Student: The target is holo-ACP synthase, with this sequence: MTSVPDADADAEAAEGQSLRAMLAGLVGADPGGPLEPLVGLDLVHVPRVRRLVEQHGPRWLADHFSERERAELSVVRGGRAATVAGRLAAKEAFIKLLAPTDRLVLTRDIEVLRAPGGTPVAHPRASALRELRRRGVGRWSLSITHEGDWAVAVAVGCRPAPPLSPPSP

The starting binder, a nanobody, is: EVQLLESGGGEVQPGGSLRLSCAASGFTFSDSIMSWYRQAPGKQREWVSVIFLSGDTRYAESVKGRFTISRDNAKNTLYLQMSSLRAEDTAVYYCAKEGPGYDDDADYWGQGTLVTVKP

Co-folded model of the target and the binder:
């Protein structure tokens, strides 16, 4: 009998994945000049996600998740609402990182899929990719965790820092 | 083939109202996220409003409280009710089908309908 791996257990078994390693990779890597870090954070209440799925069914999932994401979610055994909430939190954190002003960025345009080894990875496209290009963000990473009824996600990214203004004489 | 046909544009006095319609065909309308965009003369096209499959709506800050997006899935029609119109609302308004594409804009656009708010 082969079970689908538990996302929490897989994260615990994946040595070396940490918020510290993610941040170090983003802020220390550019020999071409200083980087500006960008951060987004979001929390999603798991029971709220459960209610939204119950009330709106597949339409709510299609608003927020691509076909690839929904296929991946459809094979999750146990804790599906928590998994959906975590991925939604990651998408919302990524949008906060981009901080669009009067521009549409769709959550389903930020695909969150598991890499080999279980790590969540953002694959921005369409509206999200347009905002990444506009803002000059070239690298990003996600972290998702759960506590009680909450899913929490952090999105970090970086871009070249703008030049400092010279001080007035 | 995807077709989007806007109508309902015209001239209106400041403070007036218009209702735009967009007739859609060539795709499953009820499964699509639909949007309105606008382009004023000499400006870049900007997003106005979106309606999701669930019925949730969002608005650009410049139109919030004055514009209402809605859809009729039985008629394959998208609407934009505009009220309290201002001179800065003068633009060509475009109906759009949002999609998973990798281009810089929505997947498909209509030809647009002109709204002119007289000074």
């Amino acid at each position: 009998m082969t079970s689908v791996p538990d996302a929490d257990a897989d994260a615990e078994a994946a040595e070396g994945q940490s918020l510290r390693a993610m941040l170090a990779g983003l802020v220390g890597a550019d020999p071409g000049g200083p980087l500006e870090p960008l951060v987004g954070l979001d929390l999603v209440h798991v029971p709220r996600v459960r209610r939204l799925v119950e009330q709106h069914g597949p339409r709510w999932l299609a608003d927020h998740f691509s076909e690839r994401e929904r296929a991946e979610l459809s094979v999750v055994r146990g804790g599906r609402a928590a998994t959906v909430a975590g991925r939604l939190a990651a998408k919302e954190a990524f949008i906060k990182l981009l901080a669009p002003t009067d521009r549409l960025v769709l959550t389903r345009d930020i695909e969150v899929l598991r890499a080999p080894g279980g790590t969540p990875v953002a694959h921005p496209r369409a509206s999200a990719l347009r905002e990444l290009r506009r803002r000059g963000v070239g690298r990003w990473s996600l972290s998702i965790t759960h506590e009680g009824d909450w899913a929490v996600a952090v999105a970090v990214g970086c871009r070249p820092a703008p030049p400092l203004s010279p001080p007035s004489p | 083939e995807v077709q989007l046909l806007e109508s309902g544009g015209g001239e209106v006095q400041p403070g007036g109202s218009l209702r735009l319609s967009c007739a859609a065909s060539g795709f499953t309308f009820s499964d699509s996220i639909m949007s309105w965009y606008r382009q004023a003369p000499g400006k870049q096209r900007e997003w106005v409003s979106v309606i999701f499959l669930s019925g949730d709506t969002r608005y650009a800050e410049s139109v919030k409280g004055r514009f209402t997006i809605s859809r009729d899935n039985a008629k394959n029609t998208l609407y934009l009710q505009m009220s309290s119109l201002r001179a800065e609302d003068t633009a060509v308004y475009y109906c759009a089908k949002e999609g998973p594409g990798y281009d810089d804009d929505a997947d498909y656009w209509g030809q647009g309908t002109l709204v002119t708010v007289k000074p």

Tutor: All the structures and binding effects discussed here are computed predictions, not laboratory measurements.

Student: Is the Y102→R candidate a weaker or stronger partner for the target?

Tutor: Stronger, the prediction suggests, so it becomes the baseline, the design that further changes build on. At this CDR3 position, both tyrosine and arginine only graze the target's R125, so that contact doesn't explain the gain.

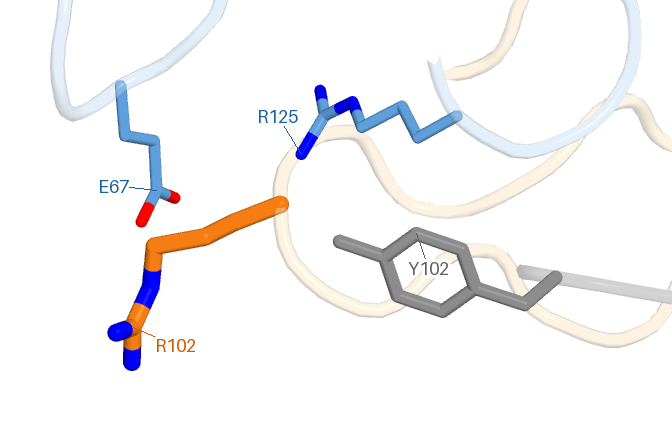
Y102→R near target E67 and R125, with the old binder overlaid on the new pose, the old side chain gray, the new orange and target residues blue. Only one of the repeated predictions is pictured each time, with dashes for its possible hydrogen bonds; the description keeps to bonds found in a majority of the models.

Student: Tell me whether L53→Y binds better or worse than the baseline.

Tutor: Far worse, as modelled, so leucine stays. In CDR2, it rests against target R59 and D63, with a backbone hydrogen bond to D63. Tyrosine keeps that bond, packs against target A62 and D63, and adds hydrogen bonds to R59 and R108. Despite those additions, the ring may be too bulky here.

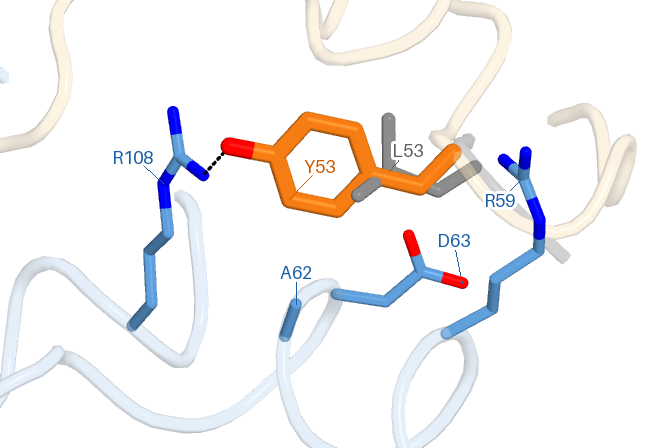
L53→Y with target R59, A62, D63 and R108.

Student: Would you expect S54→I with P100→T to destabilise the complex?

Tutor: No, it is likely stabilised, and both changes join the baseline. In CDR2, serine hydrogen-bonds to target D63. Isoleucine keeps only the backbone bond but nestles against target H56, R59 and W60, whose rings and hydrocarbon stretches suit a nonpolar neighbour. In CDR3, threonine gains a backbone hydrogen bond to target R125, where proline has no lasting contact. Binder D31 also gains a salt bridge to target R59. Either change could be responsible.

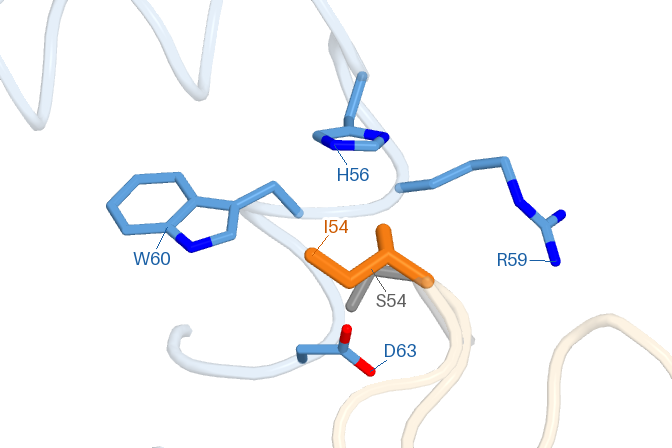
S54→I with target H56, R59, W60 and D63.

Student: Does D107→Q cost us anything in binding?

Tutor: No, predicted binding roughly holds, and the baseline stands. Neutral glutamine gives up this CDR3 aspartate's salt bridge to target R130, and binder E98 loses its backbone hydrogen bond to target R108. Both links seem dispensable.

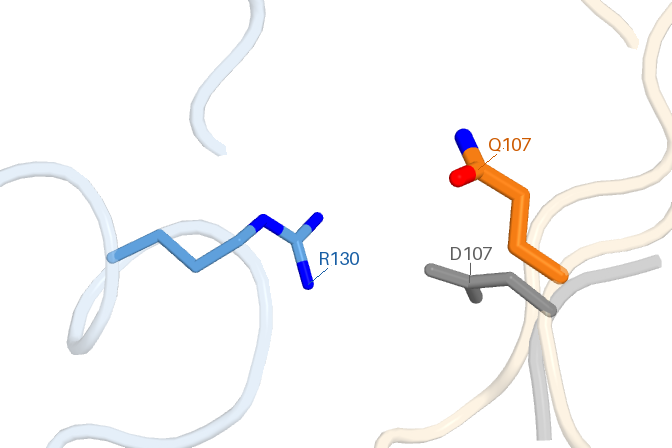
D107→Q with target R130.

Student: With I54 and T100 in place, does L53→Y reduce affinity?

Tutor: Yes, predicted affinity falls sharply, so the change is dropped. Tyrosine still touches target R59 and keeps the backbone bond to D63, but lacks leucine's packing against D63. Binder S30 and I54 lose contacts with R59, suggesting that the ring unsettles its neighbours.

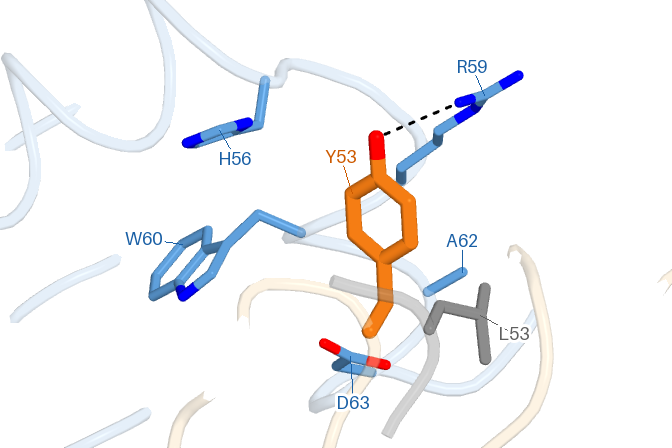
L53→Y with target H56, R59, W60, A62 and D63.

Student: Is a candidate combining L53→Y, R58→Y and D107→G a weaker or stronger partner?

Tutor: Much weaker, by prediction, and nothing is kept. Y53 lies against target R59, A62 and D63, while binder F52 trades target L106 for H64 and binder I54 loses its backbone bond to D63. Glycine removes the bridge to target R130, and CDR2 position 58 has no stable contact either way. Y53 is the likeliest cause, given its effect alone.

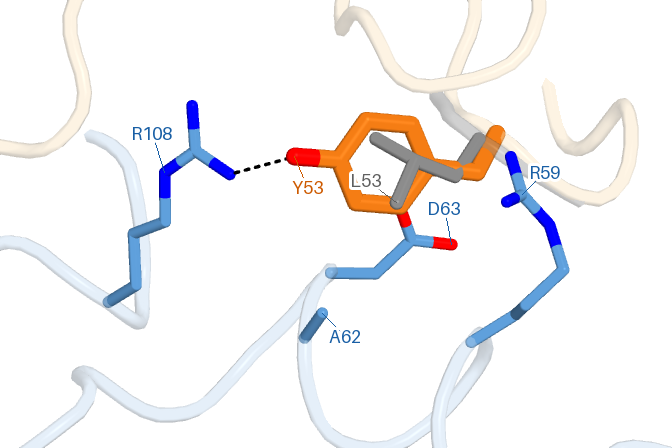
L53→Y with target R59, A62, D63 and R108.

Student: Tell me whether I54→P with G101→A leaves binding better or worse.

Tutor: Worse, as computed, so the baseline stays. Proline loses all of isoleucine's contacts, alanine loses the CDR3 glycine's backbone bond to target R125, and the binder shifts, parting its L53 from target D63. Proline restricts the backbone and lacks an amide hydrogen, which may distort CDR2, though alanine could contribute too.

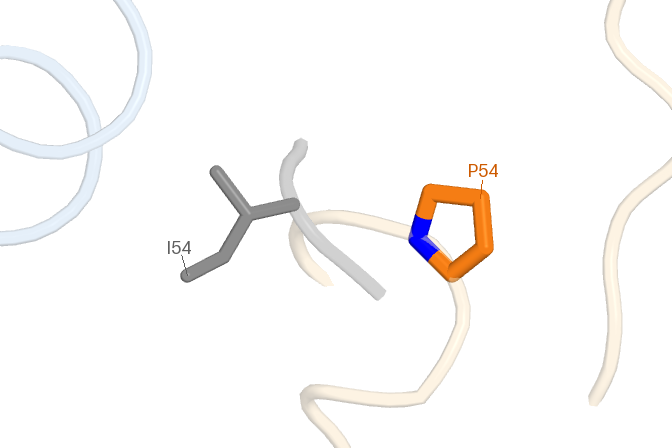
I54→P, with the old binder overlaid on the new pose.

Student: Would you expect R58→H, G99→E and R102→K together to destabilise the complex?

Tutor: Yes, it is predicted to be less stable, and none is kept. In the baseline, binder G99 has a backbone hydrogen bond to target R108, and binder R102 now forms a salt bridge with target E67. Their replacements merely brush the target, even though lysine keeps the charge. Position 58 remains out of steady contact, so the CDR3 changes seem likelier causes.

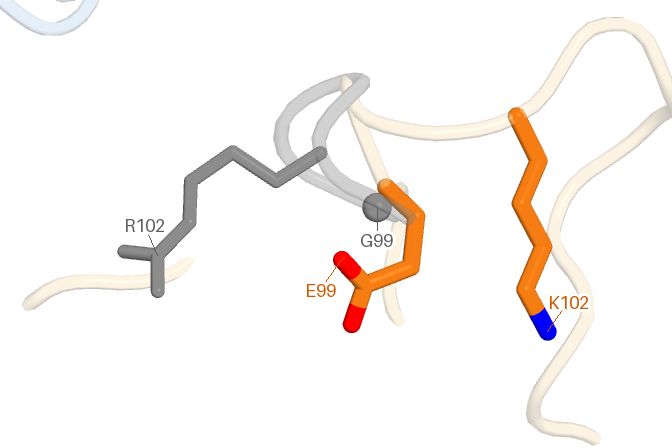
R102→K and G99→E, with the old binder overlaid on the new pose.

Student: Does D31→N cost any binding?

Tutor: No real cost or gain is predicted, so D31 stays. Its salt bridge from CDR1 to target R59 becomes a hydrogen bond, suggesting that a neutral polar partner is enough.

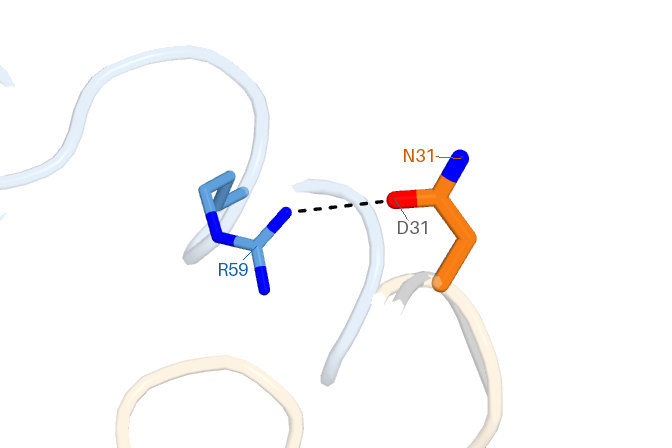
D31→N with target R59.

Student: Does S30→I reduce affinity?

Tutor: No, modelled affinity is about the same, and S30 remains. Both residues make a backbone hydrogen bond from CDR1 to target R59. Isoleucine adds packing there, while binder G101 loses its bond to target R125. A bond made by the backbone may leave some freedom in the side chain.

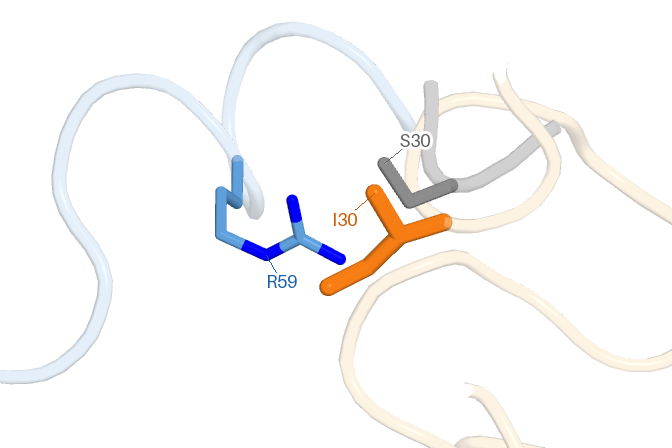
S30→I with target R59.

Student: Is the candidate with F52→R and R102→I a weaker or stronger partner?

Tutor: Far weaker in the prediction, so neither is adopted. The CDR2 phenylalanine lies against target D63 and L106. Arginine touches D63 and H64 but leaves L106, a nonpolar residue ill suited to a charge. Isoleucine cannot keep the salt bridge to target E67, and CDR3 loses backbone bonds to target R108 and R125. The two effects can't be separated.

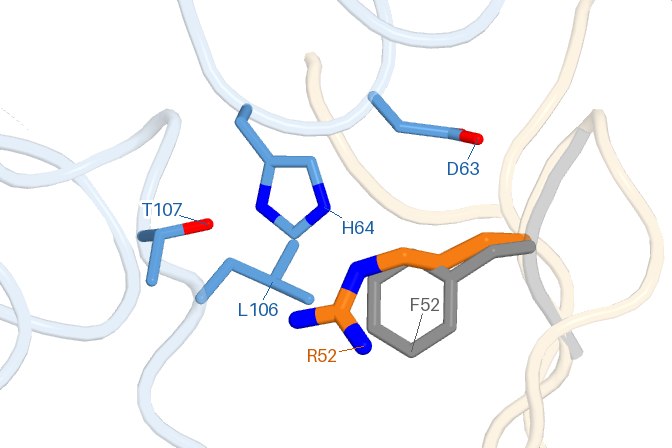
F52→R with target D63, H64, L106 and T107.

Student: Tell me whether I54→G binds better or worse than the baseline.

Tutor: Far worse, as predicted, so isoleucine stays. Glycine preserves the backbone bond to target D63 but has no side chain to cover H56, R59 and W60. Binder G101 also loses its bond to target R125, but that happens harmlessly with S30→I, so the missing packing probably explains the drop.

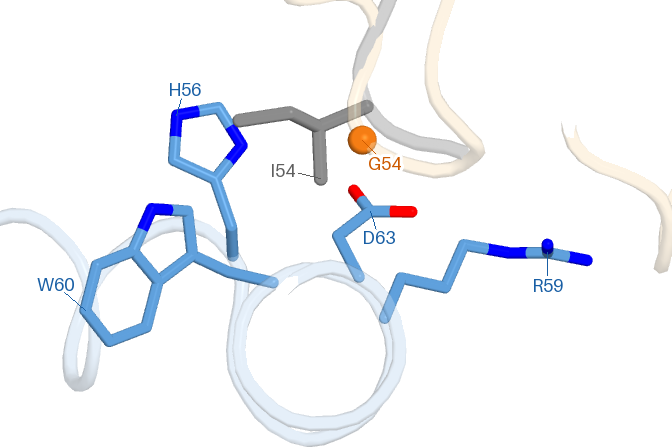
I54→G with target H56, R59, W60 and D63.

Student: Would you expect R58→G, E98→Q and A106→I to destabilise the complex?

Tutor: No, it is expected to be more stable, and all three enter the baseline. Binder positions 58 and 106 make no lasting contact before or after. Q98 keeps glutamate's packing against target L106 but not its contacts with L104 and R108.

Elsewhere, CDR3 changes partners. Its salt bridges from R102 to target E67 and from D107 to target R130 disappear. Instead, R102 pairs backbone to backbone with target A126, while binder D105 settles against target S127 and bridges to R130. That rearrangement may explain the gain, but no single change can be credited.

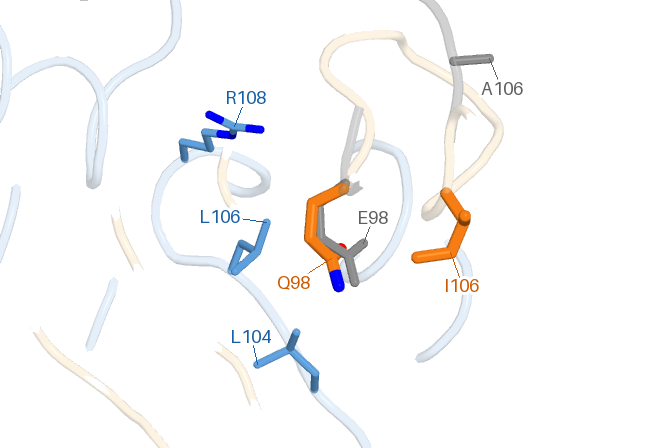
E98→Q and A106→I with target L104, L106 and R108.

Student: Do Q98→E, T100→D and D104→V cost us anything?

Tutor: Yes, predicted binding weakens, and the baseline stands. Glutamate regains packing against target L104, but aspartate loses threonine's backbone bond to target R125. Valine loses a faint contact with target A126, and binder D105 leaves target S127. Adding acidic residues near the target's arginines apparently doesn't ensure a better fit.

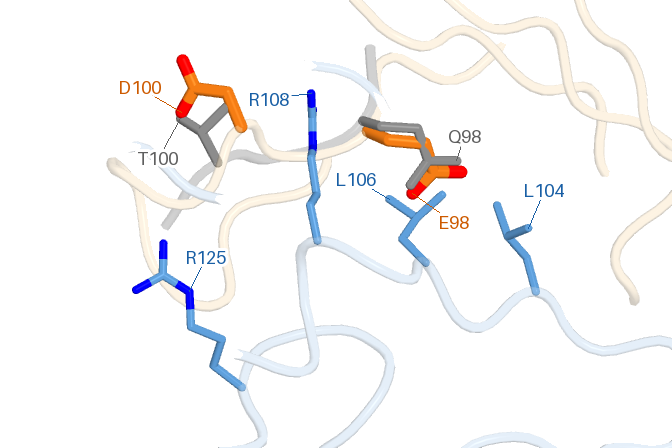
Q98→E and T100→D with target L104, L106, R108 and R125.

Student: Do T100→Q, D104→F and D105→E reduce affinity?

Tutor: Yes, greatly, according to the prediction, and they are discarded. In the baseline, T100 bonds to target R125, D104 skims A126, and D105 engages S127 and R130. This candidate can't be placed reliably on the target, so its contacts offer no explanation.

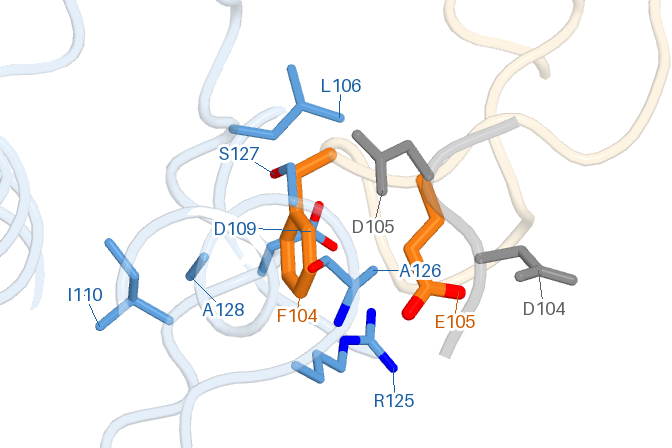
D104→F and D105→E overlaid on the earlier design's pose, with target residues including L106, R125, A126 and S127.

Student: Which design comes out best overall?

Tutor: The one carrying S54→I, R58→G, E98→Q, P100→T, Y102→R and A106→I. It has a confidently modelled interface and is predicted to bind far better than the start: EVQLLESGGGEVQPGGSLRLSCAASGFTFSDSIMSWYRQAPGKQREWVSVIFLIGDTGYAESVKGRFTISRDNAKNTLYLQMSSLRAEDTAVYYCAKQGTGRDDDIDYWGQGTLVTVKP

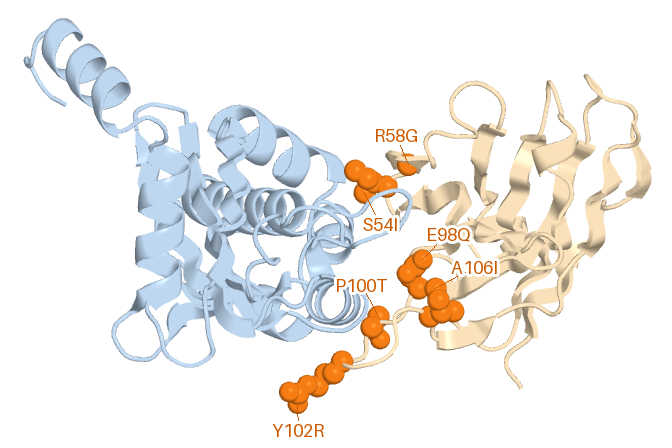
The final complex, with the target pale blue, the binder pale orange and side chains that differ from the start as orange spheres.

Student: What does this target want from a binder?

Tutor: The predictions favor a nonpolar CDR2: F52 against target D63 and L106, L53 against R59 and D63, and I54 across H56, R59 and W60. In the binder's framework, W47 and V50 cover target L104. In CDR1, I33 meets target D63 and R108, while position 31 can offer target R59 either an acid or an amide.

In CDR3, they favor backbone hydrogen bonds from G99, T100 and R102 to target R108, R125 and A126, plus acidic D105 facing target R130, though this evidence comes mostly from combined changes.

They argue most clearly against tyrosine at binder position 53 and glycine at 54. Proline at 54 and arginine at 52 also look unfavorable, but appear only alongside other changes.